# Reshaping a minibinder for pyridoxamine 5'-phosphate oxidase

The target is a pyridoxamine 5'-phosphate oxidase from Mycolicibacterium, and the sequence used may cover just one domain. The site is a stretch of largely nonpolar β-strands, dotted with charged residues and bordered by loops.

Target sequence: MVEERRGGPGSMSEAELVAFLAAQPSGAICVSDDDGRLLAMPARILNKDGDIVTAEVADAELASAFDDELSACVVADSFETYEAIRGVIAQGPAVRVAGQRPVVALTVARVATFSFATDRRRSRSAQAEPD

Starting 68-residue minibinder: MSKIEEVLEVLKELFKEYPEIKNLKEAKLVFSILMALAIMADKDSNDDEELIELIELVYEAFKEKFNQ

The binder's second helix lies across target strand residues including C30, L38, C73 and D77, while its third helix reaches the target loops at P9, Y82, E83 and F116. All structures and binding outcomes here are computed predictions, not measurements. Each candidate is built from, and compared with, the best design so far, called the working design.

## 1. I33→F + M40→K

In the binder's second helix, I33 only grazes target A28 and A40, while M40 nestles among target C30, S32, L38, S71, A72 and C73. Compared with the starting design, these replacements produce far looser predicted binding.

The candidate has no reliable modelled placement and is dropped. Burying lysine's charge in a mostly nonpolar patch is a plausible cause, though the bulky phenylalanine may contribute.

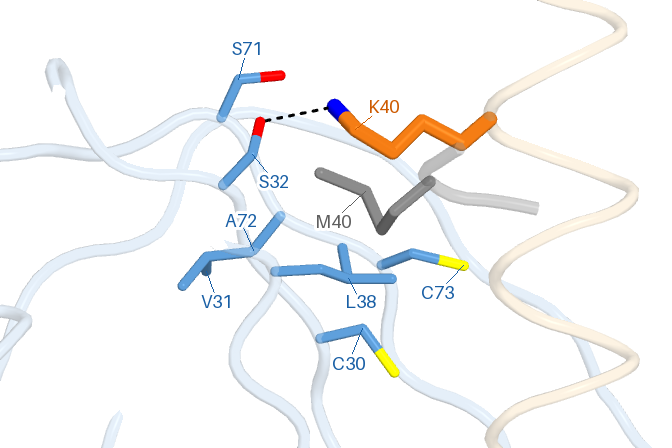
M40→K near C30, L38 and C73, with the old side chain gray, the new one orange and these target residues blue. Dashes in these pictures mark polar contacts in a single prediction; the description keeps to bonds found in a majority of the models.

## 2. I52→E + F66→V

On the binder's third helix, I52 rests against target P9, and F66 against target Y82. With both replacements, the binder may well hold the target more avidly, according to the prediction.

The new residues keep the same partners. Elsewhere, binder M35 gains target I89 and F114, while binder D48 loses its salt bridge to target R110. Less exposed greasy surface may help, but neither replacement can be credited alone. Both enter the working design.

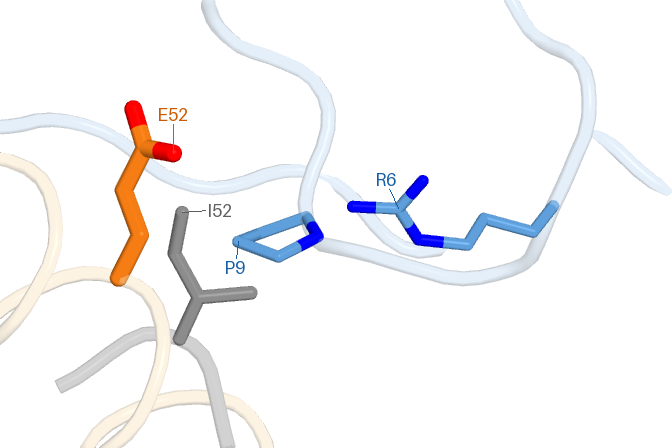
I52→E beside target R6 and P9.

## 3. L37→M + M40→L

Binder L37 touches target L38 and A40, and binder M40 occupies the neighbouring patch around target C30 and C73. If both replacements are made, predicted binding is comparable.

M37 adds target C30, while L40 keeps most of the patch but loses target S32 and S71. Both side chains remain hydrophobic, which probably explains the tolerance. The pair is not retained.

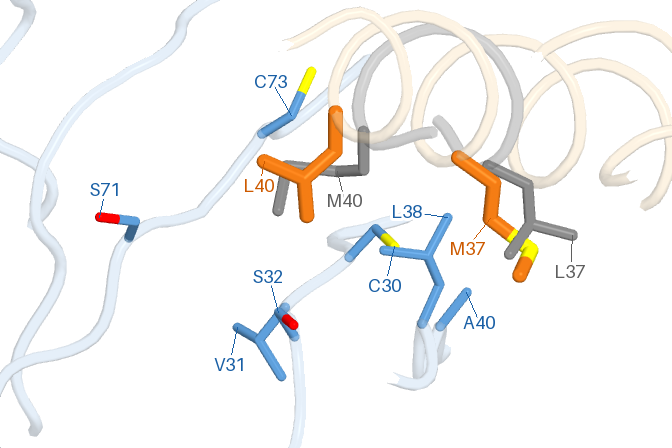
L37→M + M40→L among target C30, L38, A40 and C73.

## 4. E56→D

E56, on the binder's third helix, only skims the target loop at G7, G8 and P9. Shortening it to aspartate produces computed binding equivalent to the working design's.

D56 stays at the fringe, near target G8, P9 and F116. Keeping the same charge in a peripheral spot apparently changes little. E56 remains.

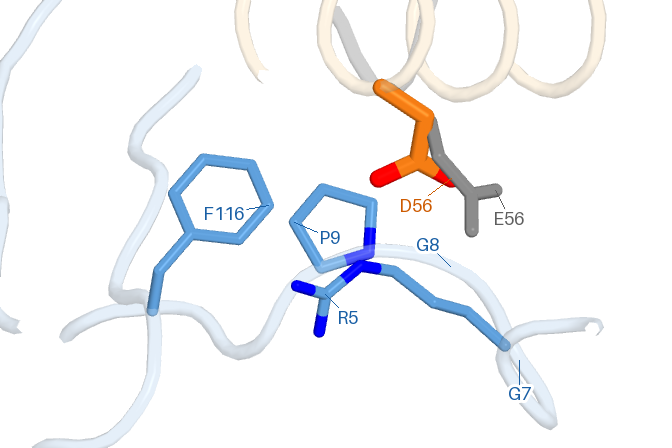
E56→D near target G8, P9 and F116.

## 5. Y59→R

Binder Y59, in the third helix, hydrogen-bonds to the backbone of target E83 and lies against target I85 and F116. With arginine here, the binder is expected to bind less avidly.

R59 keeps only target F116. New links form elsewhere, from binder N46, D47 and D48 to target R110, but seem not to compensate. Tyrosine probably fits because it combines a ring for packing with a well-placed hydroxyl, and it stays.

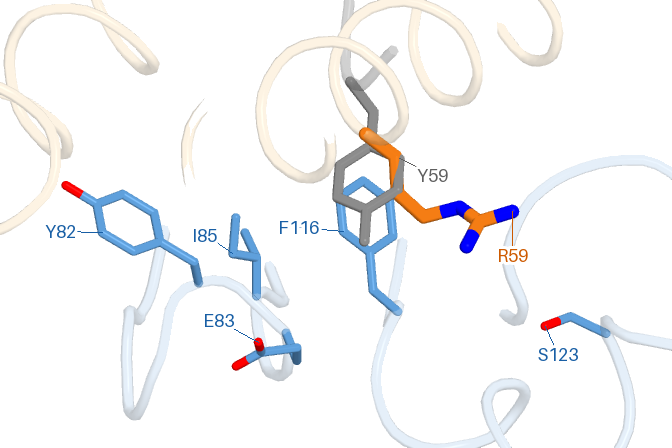
Y59→R beside target E83, I85 and F116.

## 6. L51→G

Early in the binder's third helix, L51 leans on target R110. If it becomes glycine, binding is predicted to be poorer.

G51 has no lasting contact with the target, and nearby binder I55 loses target P9 and F114. Glycine removes the side chain and tends to loosen helices, either of which could account for the decline. The working design keeps L51.

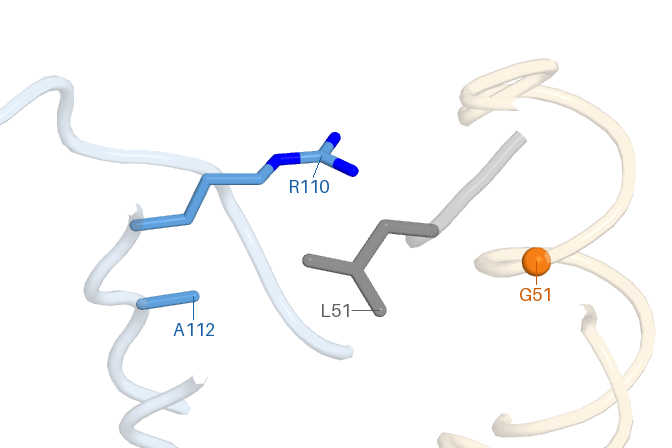
L51→G near target R110 and A112.

## 7. L37→K

Back in the second helix, binder L37 sits against target L38 and A40. Lysine at this position, compared with the working design, produces much tighter predicted binding.

K37 touches the same residues, while binder I33, E56 and Y59 gain packing against target A40, P9 and E83, respectively. These contacts do not explain so large a gain. Perhaps lysine's carbon chain supplies the packing while its charged tip stays in water. K37 is carried forward.

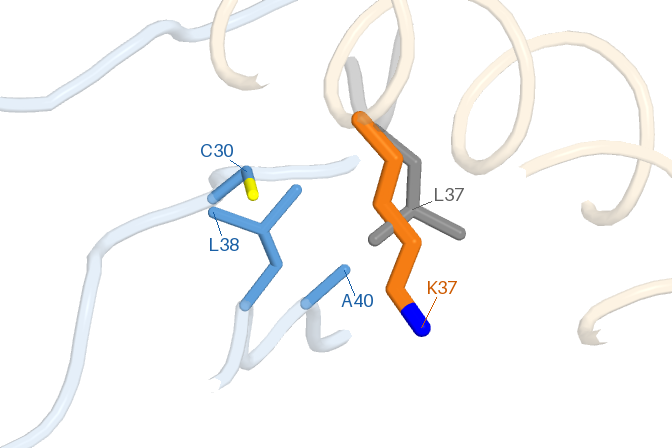
L37→K beside target C30, L38 and A40.

## 8. I33→Y

Binder I33 now rests on target A40. With tyrosine in its place, the modelled binder holds the target about as before.

Y33 spreads over target A28, A40, M41 and P42, but binder L29 loses target P42 and binder S32 loses target A28. The ring seems mostly to take over surface its neighbours already covered. I33 stays.

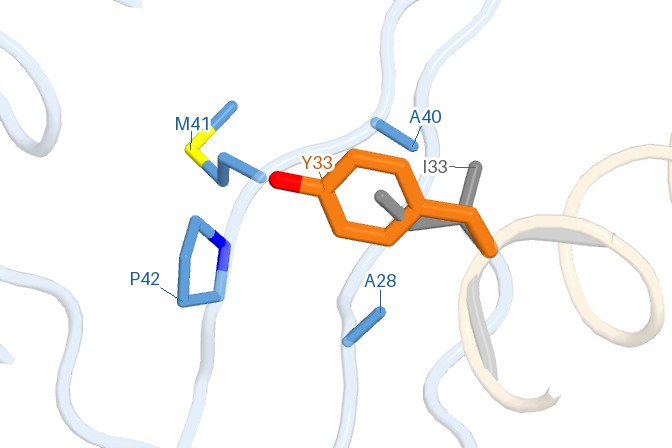
I33→Y with target A28, A40, M41 and P42.

## 9. K37→M

Binder K37 lies along target L38 and A40. If it is replaced by methionine, similarly long but uncharged, binding is expected to be poorer.

M37 keeps both partners and adds target C30, so lost packing is not the explanation. The result suggests that lysine's charged end matters, although no salt bridge to it appears. K37 is retained.

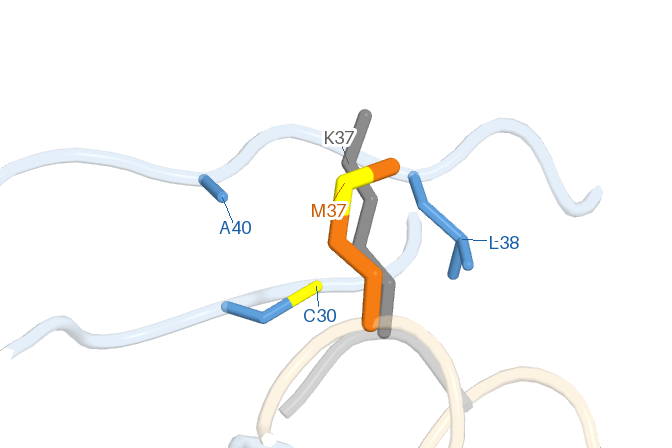
K37→M near target C30, L38 and A40.

## 10. I55→V

From the binder's third helix, I55 reaches target P9, I89, F114 and F116. The smaller valine produces about the same predicted binding as the working design.

V55 gives up target P9 and I89 but still meets both phenylalanines. A branched hydrophobic group against those rings may be enough here. The working design is unchanged.

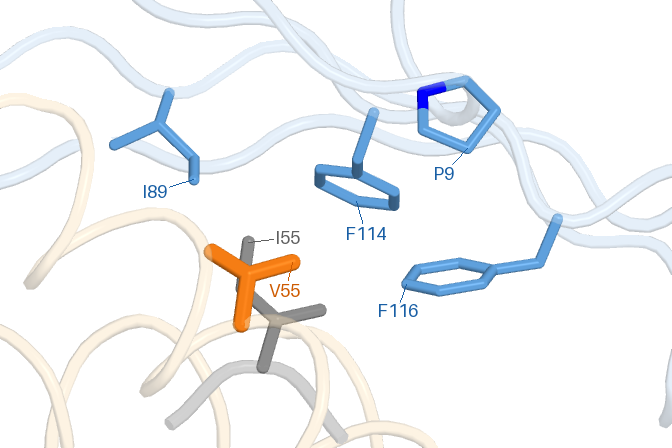
I55→V among target P9, I89, F114 and F116.

## 11. A27→Q + F31→D

In the binder's second helix, A27 touches target Y82, and F31 fits among target D77, F79, I85 and F114. With these replacements, the binder is predicted to bind far less avidly.

Q27 meets target F79 instead. D31 loses the ring's packing and puts a negative charge close to target D77. Repulsion and lost hydrophobic contact are the likely causes, though the glutamine's effect cannot be separated. Neither is kept.

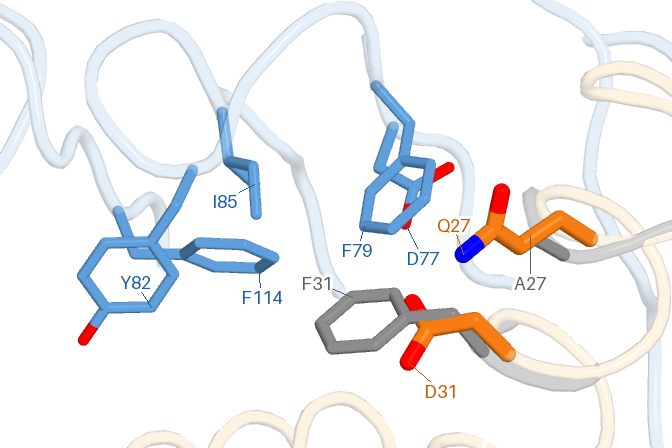
A27→Q + F31→D near target D77, F79, Y82 and F114.

## 12. I39→A

Late in the second helix, binder I39 presses against target C73, I89 and Q91. If it is trimmed to alanine, computed binding is better.

A39 keeps only target C73, but binder A36 gains target A28 and V75, and binder M40 gains target S71. Less bulk may let this part of the helix settle closer to the strands, although a few contacts elsewhere are lost. A39 joins the working design.

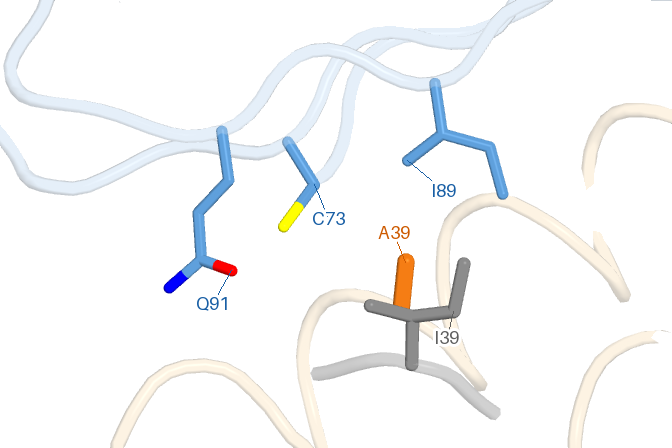
I39→A beside target C73, I89 and Q91.

## 13. K37→I

Binder K37 now contacts target C30 as well as L38 and A40. Isoleucine here, compared with the working design, produces far looser modelled binding.

I37 reaches only target A40. It is shorter, uncharged and branched near the backbone, so it probably offers neither lysine's reach nor its polar end. Lysine stays.

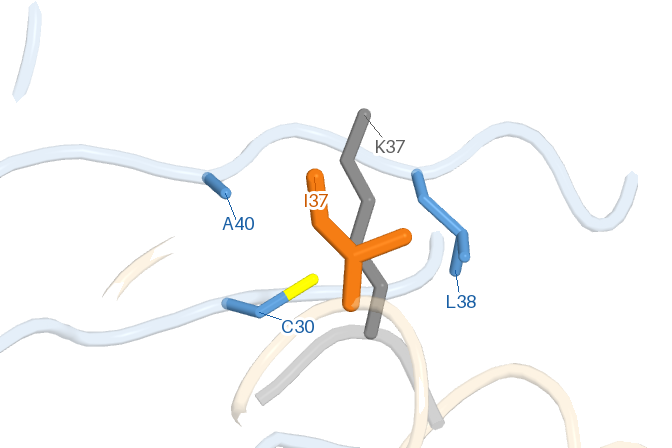
K37→I with target C30, L38 and A40.

## 14. L24→F

Early in the second helix, binder L24 touches target F79 and Y82, and its backbone hydrogen-bonds to that tyrosine. With phenylalanine, the binder may well bind just as before, going by the prediction.

F24 keeps both aromatic partners and adds target T81, but the hydrogen bond is gone. This spot seems to accept either hydrophobic shape. L24 remains.

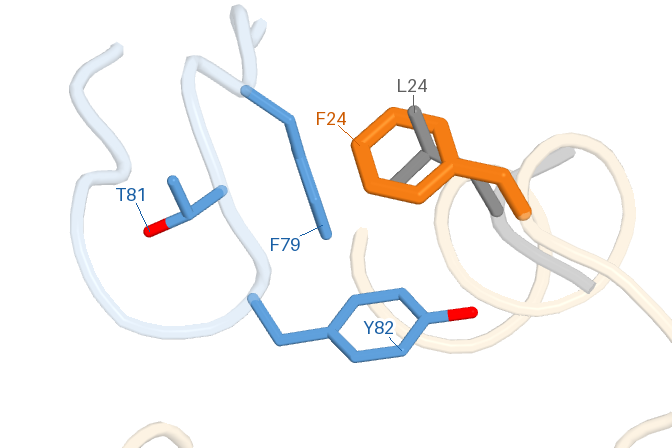
L24→F beside target F79, T81 and Y82.

## 15. A41→I

Near the other end of that helix, binder A41 scarcely reaches target L38. If it grows to isoleucine, binding is predicted to be better.

I41 now sits against target L38, while binder M35 loses target I89 and binder I55 loses target F116. The larger side chain plausibly covers hydrophobic surface that alanine leaves open. The working design takes on I41.

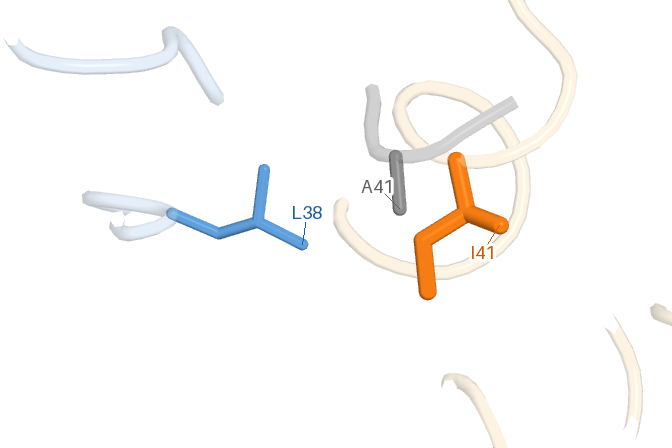
A41→I next to target L38.

## 16. S32→Q + Y59→Q

Binder S32 lies against target G27 and hydrogen-bonds to target D77, while binder Y59 engages target E83, I85 and F116. Glutamine at both positions produces far looser computed binding than the working design.

Q32 keeps its partners and adds target V75 and a hydrogen bond to the backbone of target S26, but Q59 makes no stable contact. The binder shifts, bringing its I4 and L8 onto the target and pulling its L24 away from target F79 and Y82. Losing the tyrosine probably hurts, as in candidate 5, and crowding at position 32 may add to it. Both are discarded.

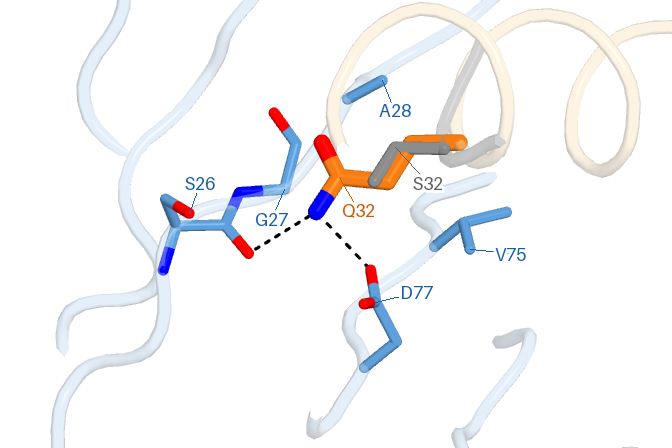
S32→Q near target S26, G27, V75 and D77.

## 17. M35→F + E52→Q

Binder M35, midway along the second helix, touches target V75 and F114, and binder E52 rests on target P9. If both replacements are made, binding is expected to be poorer.

F35 adds target F116, but Q52 only brushes target P9, and binder I55 loses that proline. A rigid ring may fit less well than flexible methionine, or the lost charge may matter. Neither replacement is carried forward.

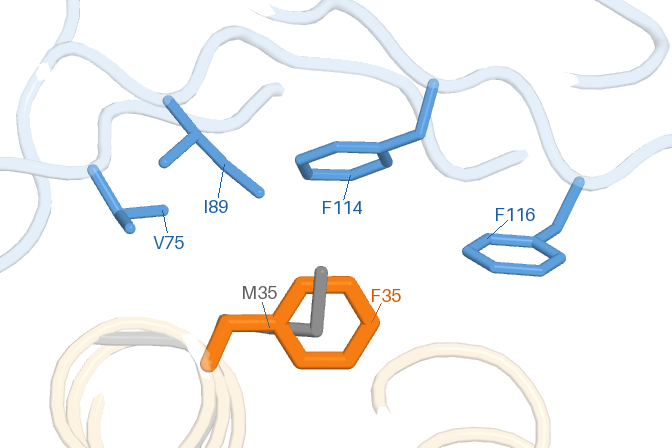
M35→F among target V75, I89, F114 and F116.

## The best design

Candidate 15 ranks highest, carrying L37→K + I39→A + A41→I + I52→E + F66→V. Its predicted binding is far better than the starting design's, and its interface is modelled with confidence.

Final sequence: MSKIEEVLEVLKELFKEYPEIKNLKEAKLVFSILMAKAAMIDKDSNDDEELEELIELVYEAFKEKVNQ

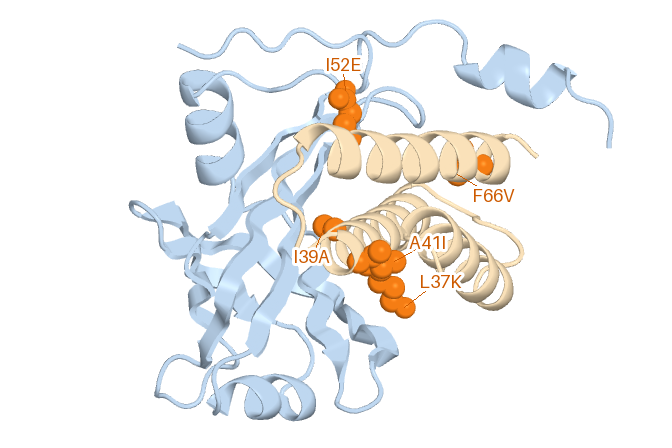
The whole final complex, with the target pale blue, the binder pale orange and side chains that differ from the start as orange spheres.

## What this target wants from a binder

The predictions favor a helix with a mostly hydrophobic face fitted closely to the strands. Binder F31 sits among target F79, I85 and F114, binder M35 covers target V75, and binder M40 fills the patch around target C30 and C73. Binder K28 and S32 provide polar partners for target D77, and binder D42 forms a salt bridge with target R110.

Along this helix, the predictions prefer a small residue at binder position 39 and a larger hydrophobic one at 41. At 37, lysine ranks above leucine, methionine and isoleucine, even though its target neighbours are nonpolar.

On the binder's third helix, they favor tyrosine at 59, leucine over glycine at 51, and E52 with V66 as a pair. Binder positions 24, 33, 55 and 56 tolerate the alternatives tried.

The predictions argue against removing binder K37 or Y59. They also caution against charge at binder positions 31 or 40 and extra bulk at 32 or 35, though that evidence comes only from paired replacements.